The target is a NifU-like protein from Bacillota, possibly just one domain of it: MNEHDKHHAEKEVLDSLHGKYSETVIDHAKNPRNLGSLPKSDGFAQSMSAECGDTLSMWVSVQNDTITRATFWTDGCVPTLASGSITTVLAKGRSVQEAKSISKDEIMEALGGLPEVHEHCAEWAAETLNMAIEDYLELARIKRKNLT

The starting binder is a 125-residue nanobody: DVQLVESGGGLVQPGGSLRLSCAASGRTDRYPFIGWFRQAPGKEREFVVAIMVGGSTQDAVSLEGRFTISRDNAKNTVYLQINSLRPEDTAVYYCASGAPSRIGGRPTEEDVDYWGQGTLVTVSS

Predicted structure:
Amino acid sequence: MNEHDKHHAEKEVLDSLHGKYSETVIDHAKNPRNLGSLPKSDGFAQSMSAECGDTLSMWVSVQNDTITRATFWTDGCVPTLASGSITTVLAKGRSVQEAKSISKDEIMEALGGLPEVHEHCAEWAAETLNMAIEDYLELARIKRKNLT
Amino acid sequence: DVQLVESGGGLVQPGGSLRLSCAASGRTDRYPFIGWFRQAPGKEREFVVAIMVGGSTQDAVSLEGRFTISRDNAKNTVYLQINSLRPEDTAVYYCASGAPSRIGGRPTEEDVDYWGQGTLVTVSS
């Protein structure tokens, strides 16, 4: 592929994204927040999509019943990147119970919507965050038993 | 929550081969990559090669395929095979685990959550 064809193909991909996704989705896919692992996190979950084989991982840190950090990693594409990114933003600063209530609809609203075929990415992100929080709650329950 | 211990470093002649081992313990499956970095005397630590959670590998382009990574899941051990050794490969080699924080990028030093202590490889000149 010569440089002219490569440049043209990249422009077509960018134009397609703007015709397909909201500005918020594109922003979070191109500039994901909280991308990466979180050392010594208090809770973790990893799930794999049965439909495409992509992976979504989330880490949370908790202090005084509050999510102080949330991070994610994925090998998925635009809608998964955006959903993971916005979900970590929504979770930070919430209490554990408030963060467990983050729903598909809240993620969709924060993203400005997703194409119908990709709405499951928002649900997947909510479920993965919930699983990471449940991991924290199980570990915290074990620690409390050992201290008492 | 992860410990990485390297072994297998030593003195080798140019053109030789060496196999490094990284014994991992703890919750190593929580991190999207495990791989190798190296630091030559007076230089910055640089990425060598890694295995990603999906099983694919990523190599530093400048190493021209001379470095091969493999994993033994039963032993929770990662190996680095170094072939056609050159004097410029002299470095401390570090096992590392973490997650990339840039889209499509190779692991960088800032992406590493856990480092091993390192093992020295010296290629005689």
């Amino acid at each position: 592929m010569n440089e002219h064809d490569k440049h043209h193909a990249e422009k077509e991909v960018l134009d397609s994204l703007h015709g397909k996704y909201s500005e918020t989705v594109i922003d979070h896919a191109k500039n994901p927040r909280n991308l990466g692992s979180l050392p010594k996190s208090d809770g973790f979950a990893q799930s794999m999509s049965a439909e495409c084989g992509d992976t979504l991982s989330m880490w949370v840190s908790v202090q005084n019943d509050t999510i102080t950090r949330a991070t994610f990693w994925t090998d998925g594409c635009v809608p998964t990147l955006a959903s993971g990114s916005i979900t970590t933003v929504l979770a930070k600063g919430r209490s554990v119970q408030e963060a467990k209530s983050i729903s598909k609809d809240e993620i969709m609203e924060a993203l400005g919507g997703l194409p119908e075929v990709h709405e499951h990415c928002a649900e997947w992100a909510a479920e993965t965050l919930n699983m990471a929080i449940e991991d924290y709650l199980e570990l915290a329950r074990i620690k409390r038993k050992n201290l008492t | 929550d992860v410990q990485l211990v390297e072994s297998g470093g030593g003195l080798v002649q140019p053109g030789g081969s060496l196999r490094l081992s990284c014994a991992a313990s703890g919750r190593t499956d929580r991190y999207p990559f495990i791989g190798w970095f190296r630091q030559a005397p007076g230089k910055e630590r640089e990425f060598v090669v890694a295995i990603m959670v999906g099983g694919s590998t990523q190599d530093a382009v400048s190493l021209e395929g001379r470095f091969t990574i493999s994993r033994d899941n039963a032993k929770n051990t990662v190996y680095l095979q170094i072939n056609s050794l050159r004097p410029e490969d002299t470095a401390v080699y570090y096992c590392a685990s973490g997650a990339p924080s840039r889209i499509g990028g190779r692991p960088t030093e800032e992406d590493v959550d856990y480092w091993g202590q390192g093992t020295l490889v010296t290629v005689s000149s």

The site combines a target loop, running through Gly36, Ser37, Pro39 and Ser41, with strands bearing Phe44, Trp59 and Trp73. The nanobody meets it with all three binding loops, CDR1, CDR2 and CDR3. Numbering is sequential along each chain, with no antibody scheme applied. All structures and effects on binding are computed from a model of the interface, not measured.

## Variant 1: position 52

With p.Met52Phe in CDR2, the modelled interaction gets stronger. Both side chains rest against target Trp73, but a flat, rigid ring plausibly suits the indole better than flexible methionine does. This becomes the best design so far.

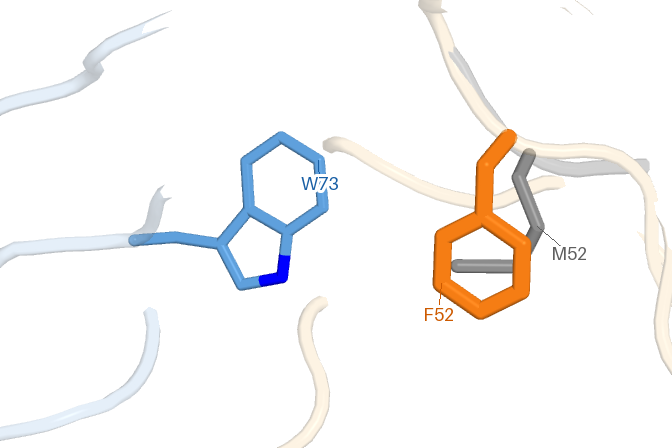
Close-up of p.Met52Phe beside Trp73, with the old side chain gray, the new one orange and target residues blue. Dashes in these pictures mark polar contacts in a single prediction; some don't hold up in repeat predictions, and the text doesn't count them.

## Variant 2: position 106

The CDR3 mutation p.Arg106Lys is predicted to be harmless, though no help. It keeps the positive charge, and neither residue makes lasting contact with the target. Arginine stays.

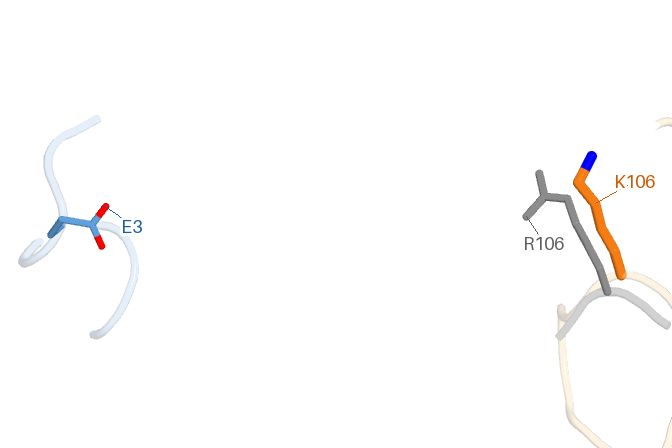
Close-up of p.Arg106Lys with target Glu3.

## Variant 3: position 53

In CDR2, p.Val53Asn brings a large predicted loss. Valine sits against target Thr55 and Trp73, whereas the asparagine variant cannot be placed reliably. A polar amide is probably a poor substitute for that nonpolar contact, and valine is kept.

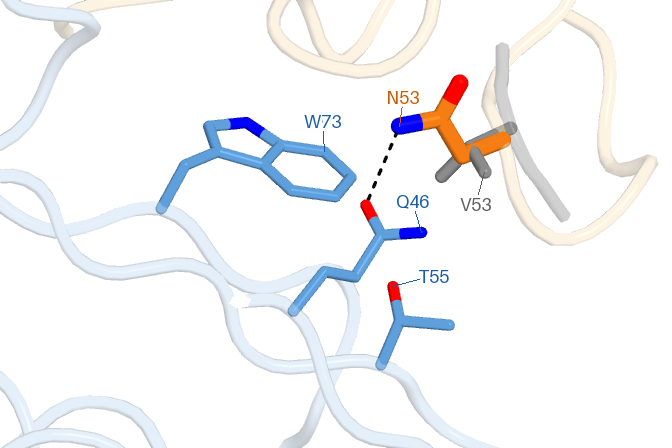
Close-up of p.Val53Asn with target Gln46, Thr55 and Trp73.

## Variant 4: positions 30 and 101

Together, p.Arg30Lys in CDR1 and p.Ser101Thr in CDR3 rank better. Lysine keeps arginine's hydrogen bond to target Ser41, its packing on Phe44 and its backbone hydrogen bond to Trp59, but gives up a salt bridge to Asp135. Threonine, like serine, only grazes target Leu35 and Gly36. These contacts do not explain the gain, and both mutations are carried forward.

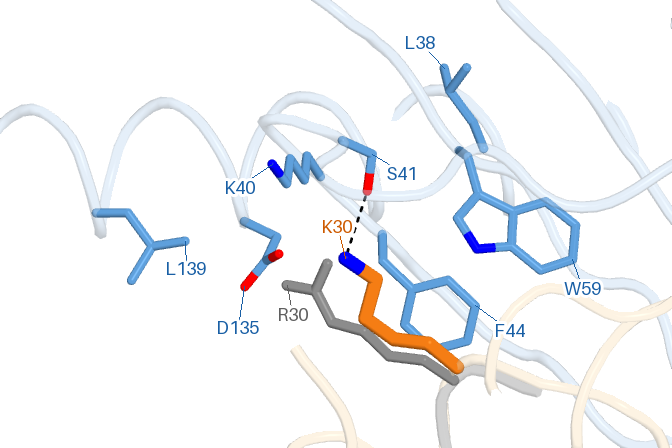
Close-up of p.Arg30Lys with target Ser41, Phe44, Trp59 and Asp135.

## Variant 5: positions 30 and 103

Combining p.Lys30Arg with p.Ile103Val in CDR3 leaves the ranking about level. Arginine recovers the bridge to target Asp135, while the shorter valine keeps target Pro32 and Leu81 but no longer reaches the target's Lys30. The effects may be small or may cancel. Neither mutation is adopted.

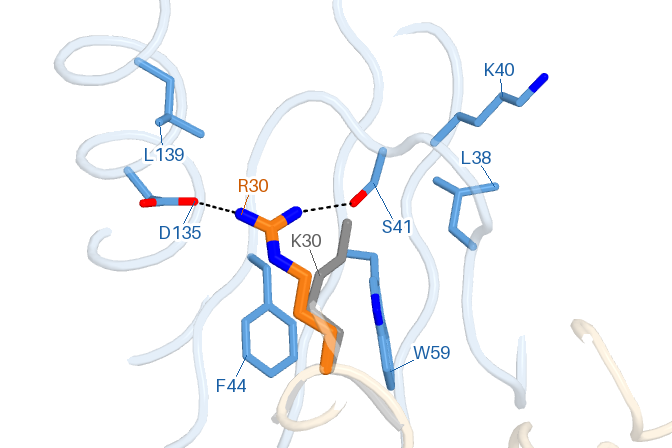
Close-up of p.Lys30Arg with target Ser41, Phe44, Trp59 and Asp135.

## Variant 6: positions 29 and 53

The pair p.Asp29Trp in CDR1 and p.Val53Asp is strongly disfavored by the calculation. Tryptophan loses the original aspartate's faint contact with target Phe44 and Gln46. The new Asp53 hydrogen-bonds to target Gln46 and still meets Thr55, but leaves Trp73. As the binder shifts, its Arg27 gains a salt bridge to target Asp135 and its Asp113 comes off target Pro39. New polar contacts seem not to repay the lost packing, and the pair is dropped.

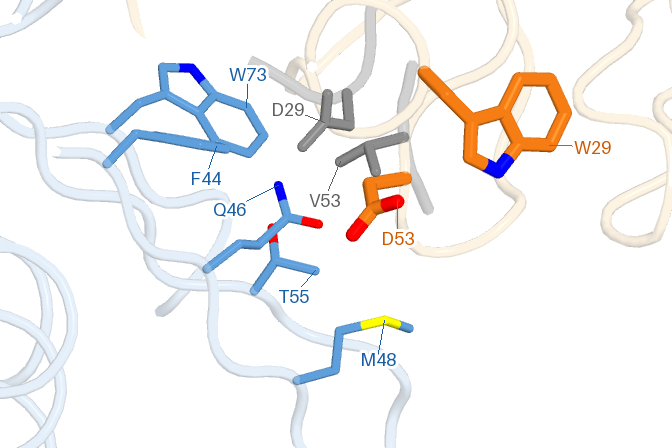
Close-up of p.Val53Asp and p.Asp29Trp with target Phe44, Gln46, Thr55 and Trp73.

## Variant 7: positions 32, 103 and 109

With p.Pro32Met in CDR1, plus p.Ile103Val and p.Glu109Pro in CDR3, the modelled interaction gets much weaker. The binder's Pro32 lies against target Trp59 and Trp73; methionine instead meets Gln46, Ser47 and Met48 in a different pose. Val103 now forms a main-chain hydrogen bond with target Gln46, and position 109 stays clear of the target. Losing proline's compact ring is a plausible cause, though not isolated. None is kept.

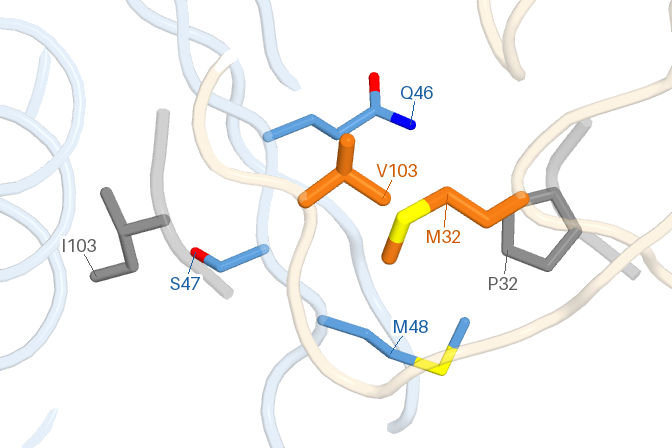
Close-up of p.Ile103Val and p.Pro32Met with target Gln46, Ser47 and Met48, the old binder laid onto the new pose.

## Variant 8: positions 30 and 103

Pairing p.Lys30Asn with p.Ile103Val is predicted to be harmful. Asparagine retains the contacts with target Phe44 and Trp59 but loses the hydrogen bond to Ser41, and the binder's Arg27 picks up target Asp135. Valine behaves as in variant 5, which differs only at position 30, so asparagine is the likely liability, perhaps because it is too short. The best design so far stands.

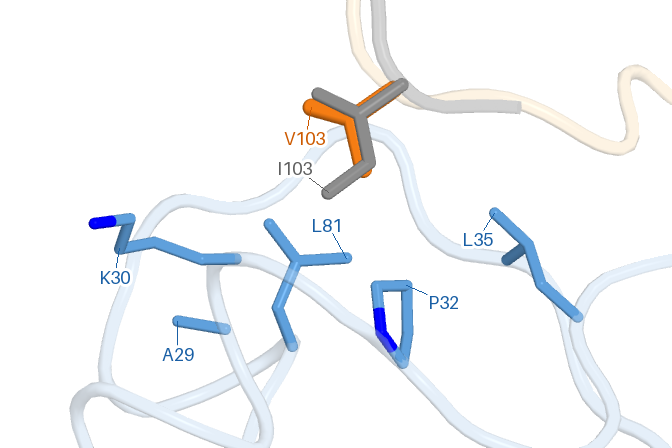
Close-up of p.Ile103Val with target Lys30, Pro32 and Leu81.

## Variant 9: positions 30, 31 and 32

Three CDR1 mutations, p.Lys30Ala, p.Tyr31Glu and p.Pro32Asn, rank far worse. Alanine loses all of lysine's contacts, glutamate loses tyrosine's packing on target Ser37, and asparagine trades the two target tryptophans for a light touch on Gln46 and Met48. The binder docks differently, presumably because this loop has lost its grip, though the blame cannot be apportioned. All three are discarded.

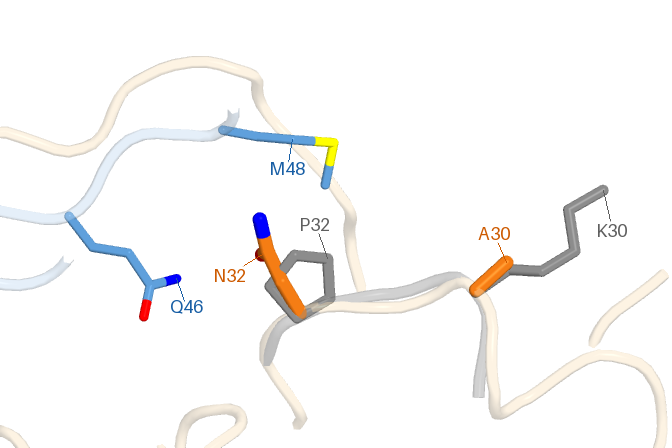
Close-up of p.Lys30Ala and p.Pro32Asn with target Gln46 and Met48, the old binder laid onto the new pose.

## Variant 10: positions 31, 103 and 109

The combination of p.Tyr31Glu, p.Ile103Val and p.Glu109Pro gives a predicted gain. Glu31 leaves target Ser37 and just brushes Pro39, Val103 retains only target Pro32, and Pro109 makes no stable contact. Thinner contacts hardly explain an improvement, although proline might stiffen CDR3. All three enter the best design so far. Each also appears in variant 7 or 9, which points suspicion there toward the changes at binder positions 32 and 30.

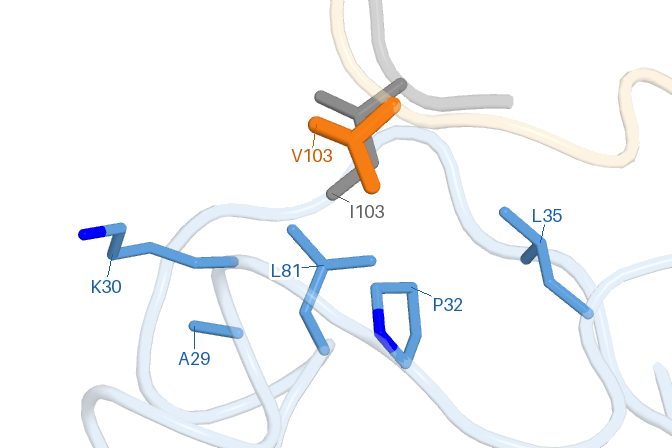
Close-up of p.Ile103Val with target Lys30, Pro32 and Leu81.

## Variant 11: positions 27, 99 and 101

The calculation disfavors p.Arg27Phe in CDR1 combined with p.Ala99Gln and p.Thr101Tyr in CDR3. Phenylalanine loses arginine's marginal contact with target Phe44. Positions 99 and 101 leave the target's Leu35–Ser37 stretch and settle on Met48 in another pose, with Tyr101 adding a main-chain hydrogen bond. The larger side chains may not fit against the original loop. None is retained.

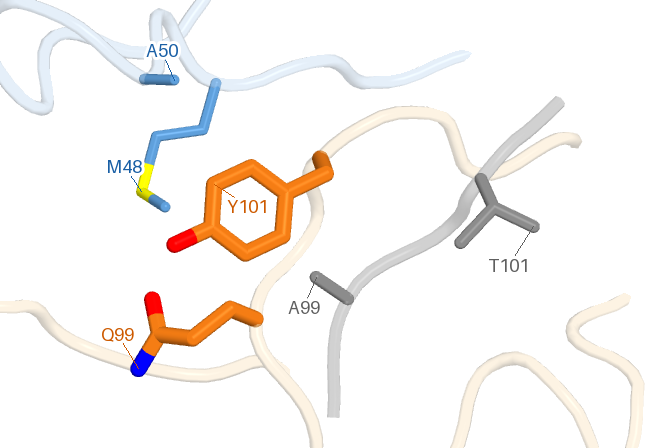
Close-up of p.Thr101Tyr and p.Ala99Gln with target Met48 and Ala50, the old binder laid onto the new pose.

## Variant 12: position 99

On its own, p.Ala99Phe is predicted to be very harmful. Alanine nestles against target Gly36 and Ser37, and with phenylalanine no dependable pose emerges. Glycine lets a partner approach the backbone closely, which probably leaves room for a methyl group but not a ring. Alanine stays.

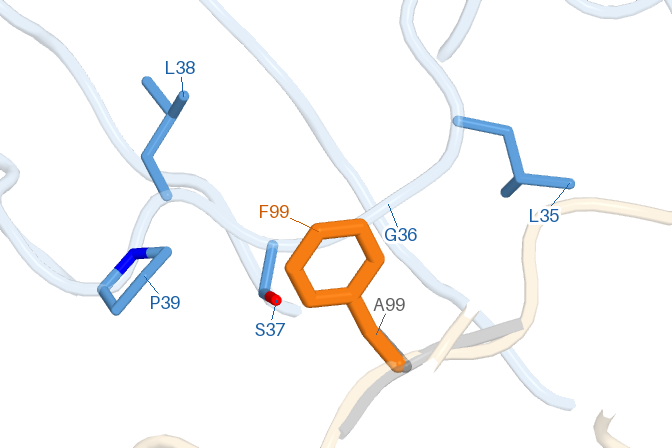
Close-up of p.Ala99Phe with the target's Leu35–Pro39 stretch, the variant laid onto the earlier design's pose.

## Variant 13: positions 30, 31 and 106

Applying p.Lys30Arg, p.Glu31Tyr and p.Arg106Pro makes the modelled interaction weaker. Arginine regains target Asp135 but lacks a hydrogen bond that lysine now makes to the backbone of target Pro39. Tyrosine returns to target Ser37, and position 106 remains out of contact. The lost hydrogen bond or a constrained CDR3 could be responsible, but the mutations are not separated, and none is adopted.

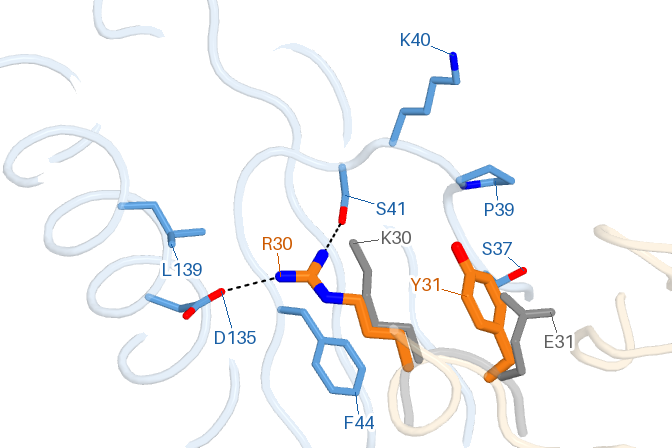
Close-up of p.Lys30Arg and p.Glu31Tyr with target Ser37, Pro39, Ser41, Phe44 and Asp135.

## Variant 14: positions 29, 53 and 102

A large predicted loss follows p.Asp29Trp and p.Val53Ala together with p.Arg102His in CDR3. Tryptophan again finds no steady partner, and histidine skims target Leu35 as arginine does. Alanine reaches target Thr55 but not Trp73. The pose shifts, and the binder's Lys30 loses its hydrogen bonds to target Pro39, Ser41 and Trp59. Alanine may be too small, though Trp29 confounds this result as it does variant 6. The set is rejected.

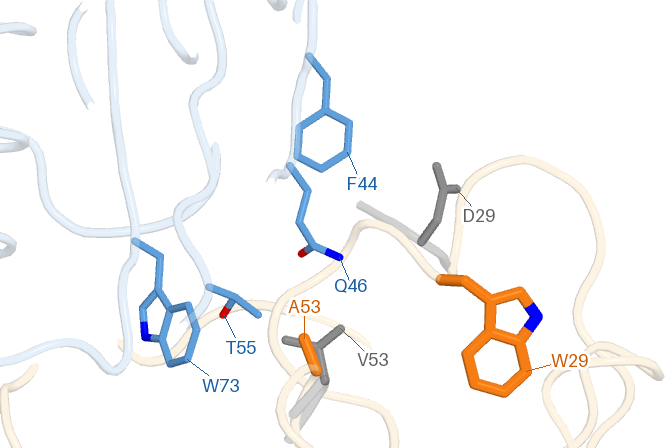
Close-up of p.Val53Ala and p.Asp29Trp with target Phe44, Gln46, Thr55 and Trp73.

## Variant 15: position 99

The single mutation p.Ala99Tyr ranks far worse. Alanine's fit against target Gly36 and Ser37 gives way to an uncertain pose, as with phenylalanine. The added hydroxyl offers no rescue, which suggests bulk is the problem. Alanine is kept.

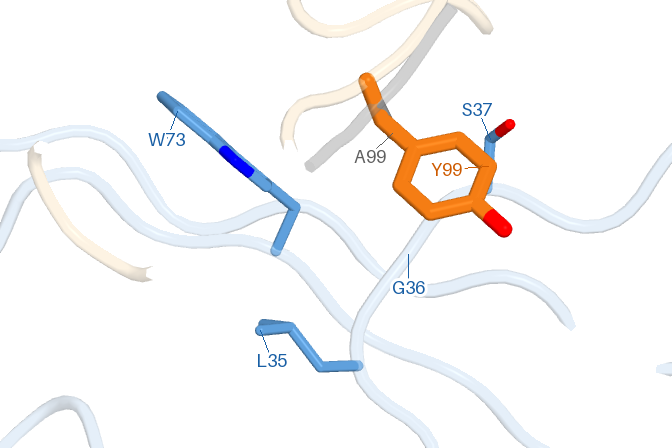
Close-up of p.Ala99Tyr with target Leu35, Gly36, Ser37 and Trp73.

## The final design

Variant 10 is the overall best, ranking far above the start with a confidently predicted interface. It carries p.Arg30Lys, p.Tyr31Glu, p.Met52Phe, p.Ser101Thr, p.Ile103Val and p.Glu109Pro.

Its sequence is: DVQLVESGGGLVQPGGSLRLSCAASGRTDKEPFIGWFRQAPGKEREFVVAIFVGGSTQDAVSLEGRFTISRDNAKNTVYLQINSLRPEDTAVYYCASGAPTRVGGRPTPEDVDYWGQGTLVTVSS

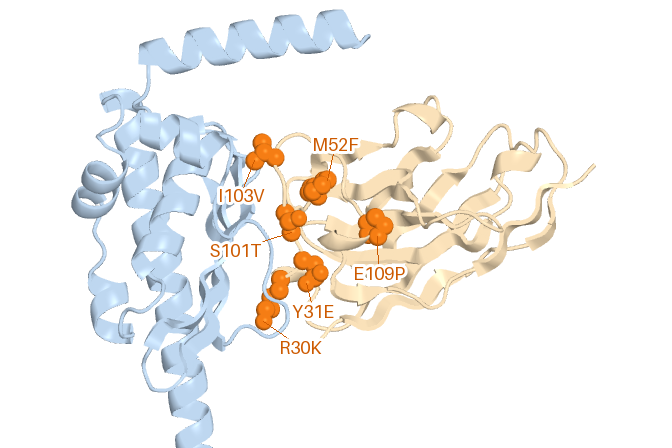
The whole final complex, with the target pale blue, the binder pale orange and side chains that differ from the start as orange spheres.

## What this target wants

The predictions favor nonpolar packing around target Trp73, supplied by the binder's Pro32, Phe52, Val53 and Pro100. An aromatic ring at 52 is the one gain traced to a single mutation, and every variant replacing Pro32 or Val53 ranks far worse.

Along the target loop, the calculation favors a small residue at binder position 99, against Gly36 and Ser37. At 30 it prefers a long, basic side chain that lies on target Phe44 and hydrogen-bonds to Ser41, with lysine in the best design. The binder's Asp113 and Tyr114 cover target Pro39, Asp113 also bonds to Ser37, and its framework Asp1 pairs with target Lys40, though none of these three is varied. Valine suffices at 103 against target Pro32.

The changes to avoid, on these predictions, are bulk at 99, polar residues at 53 and short side chains at 30. An extra salt bridge to target Asp135 is no reason in itself to expect stronger binding.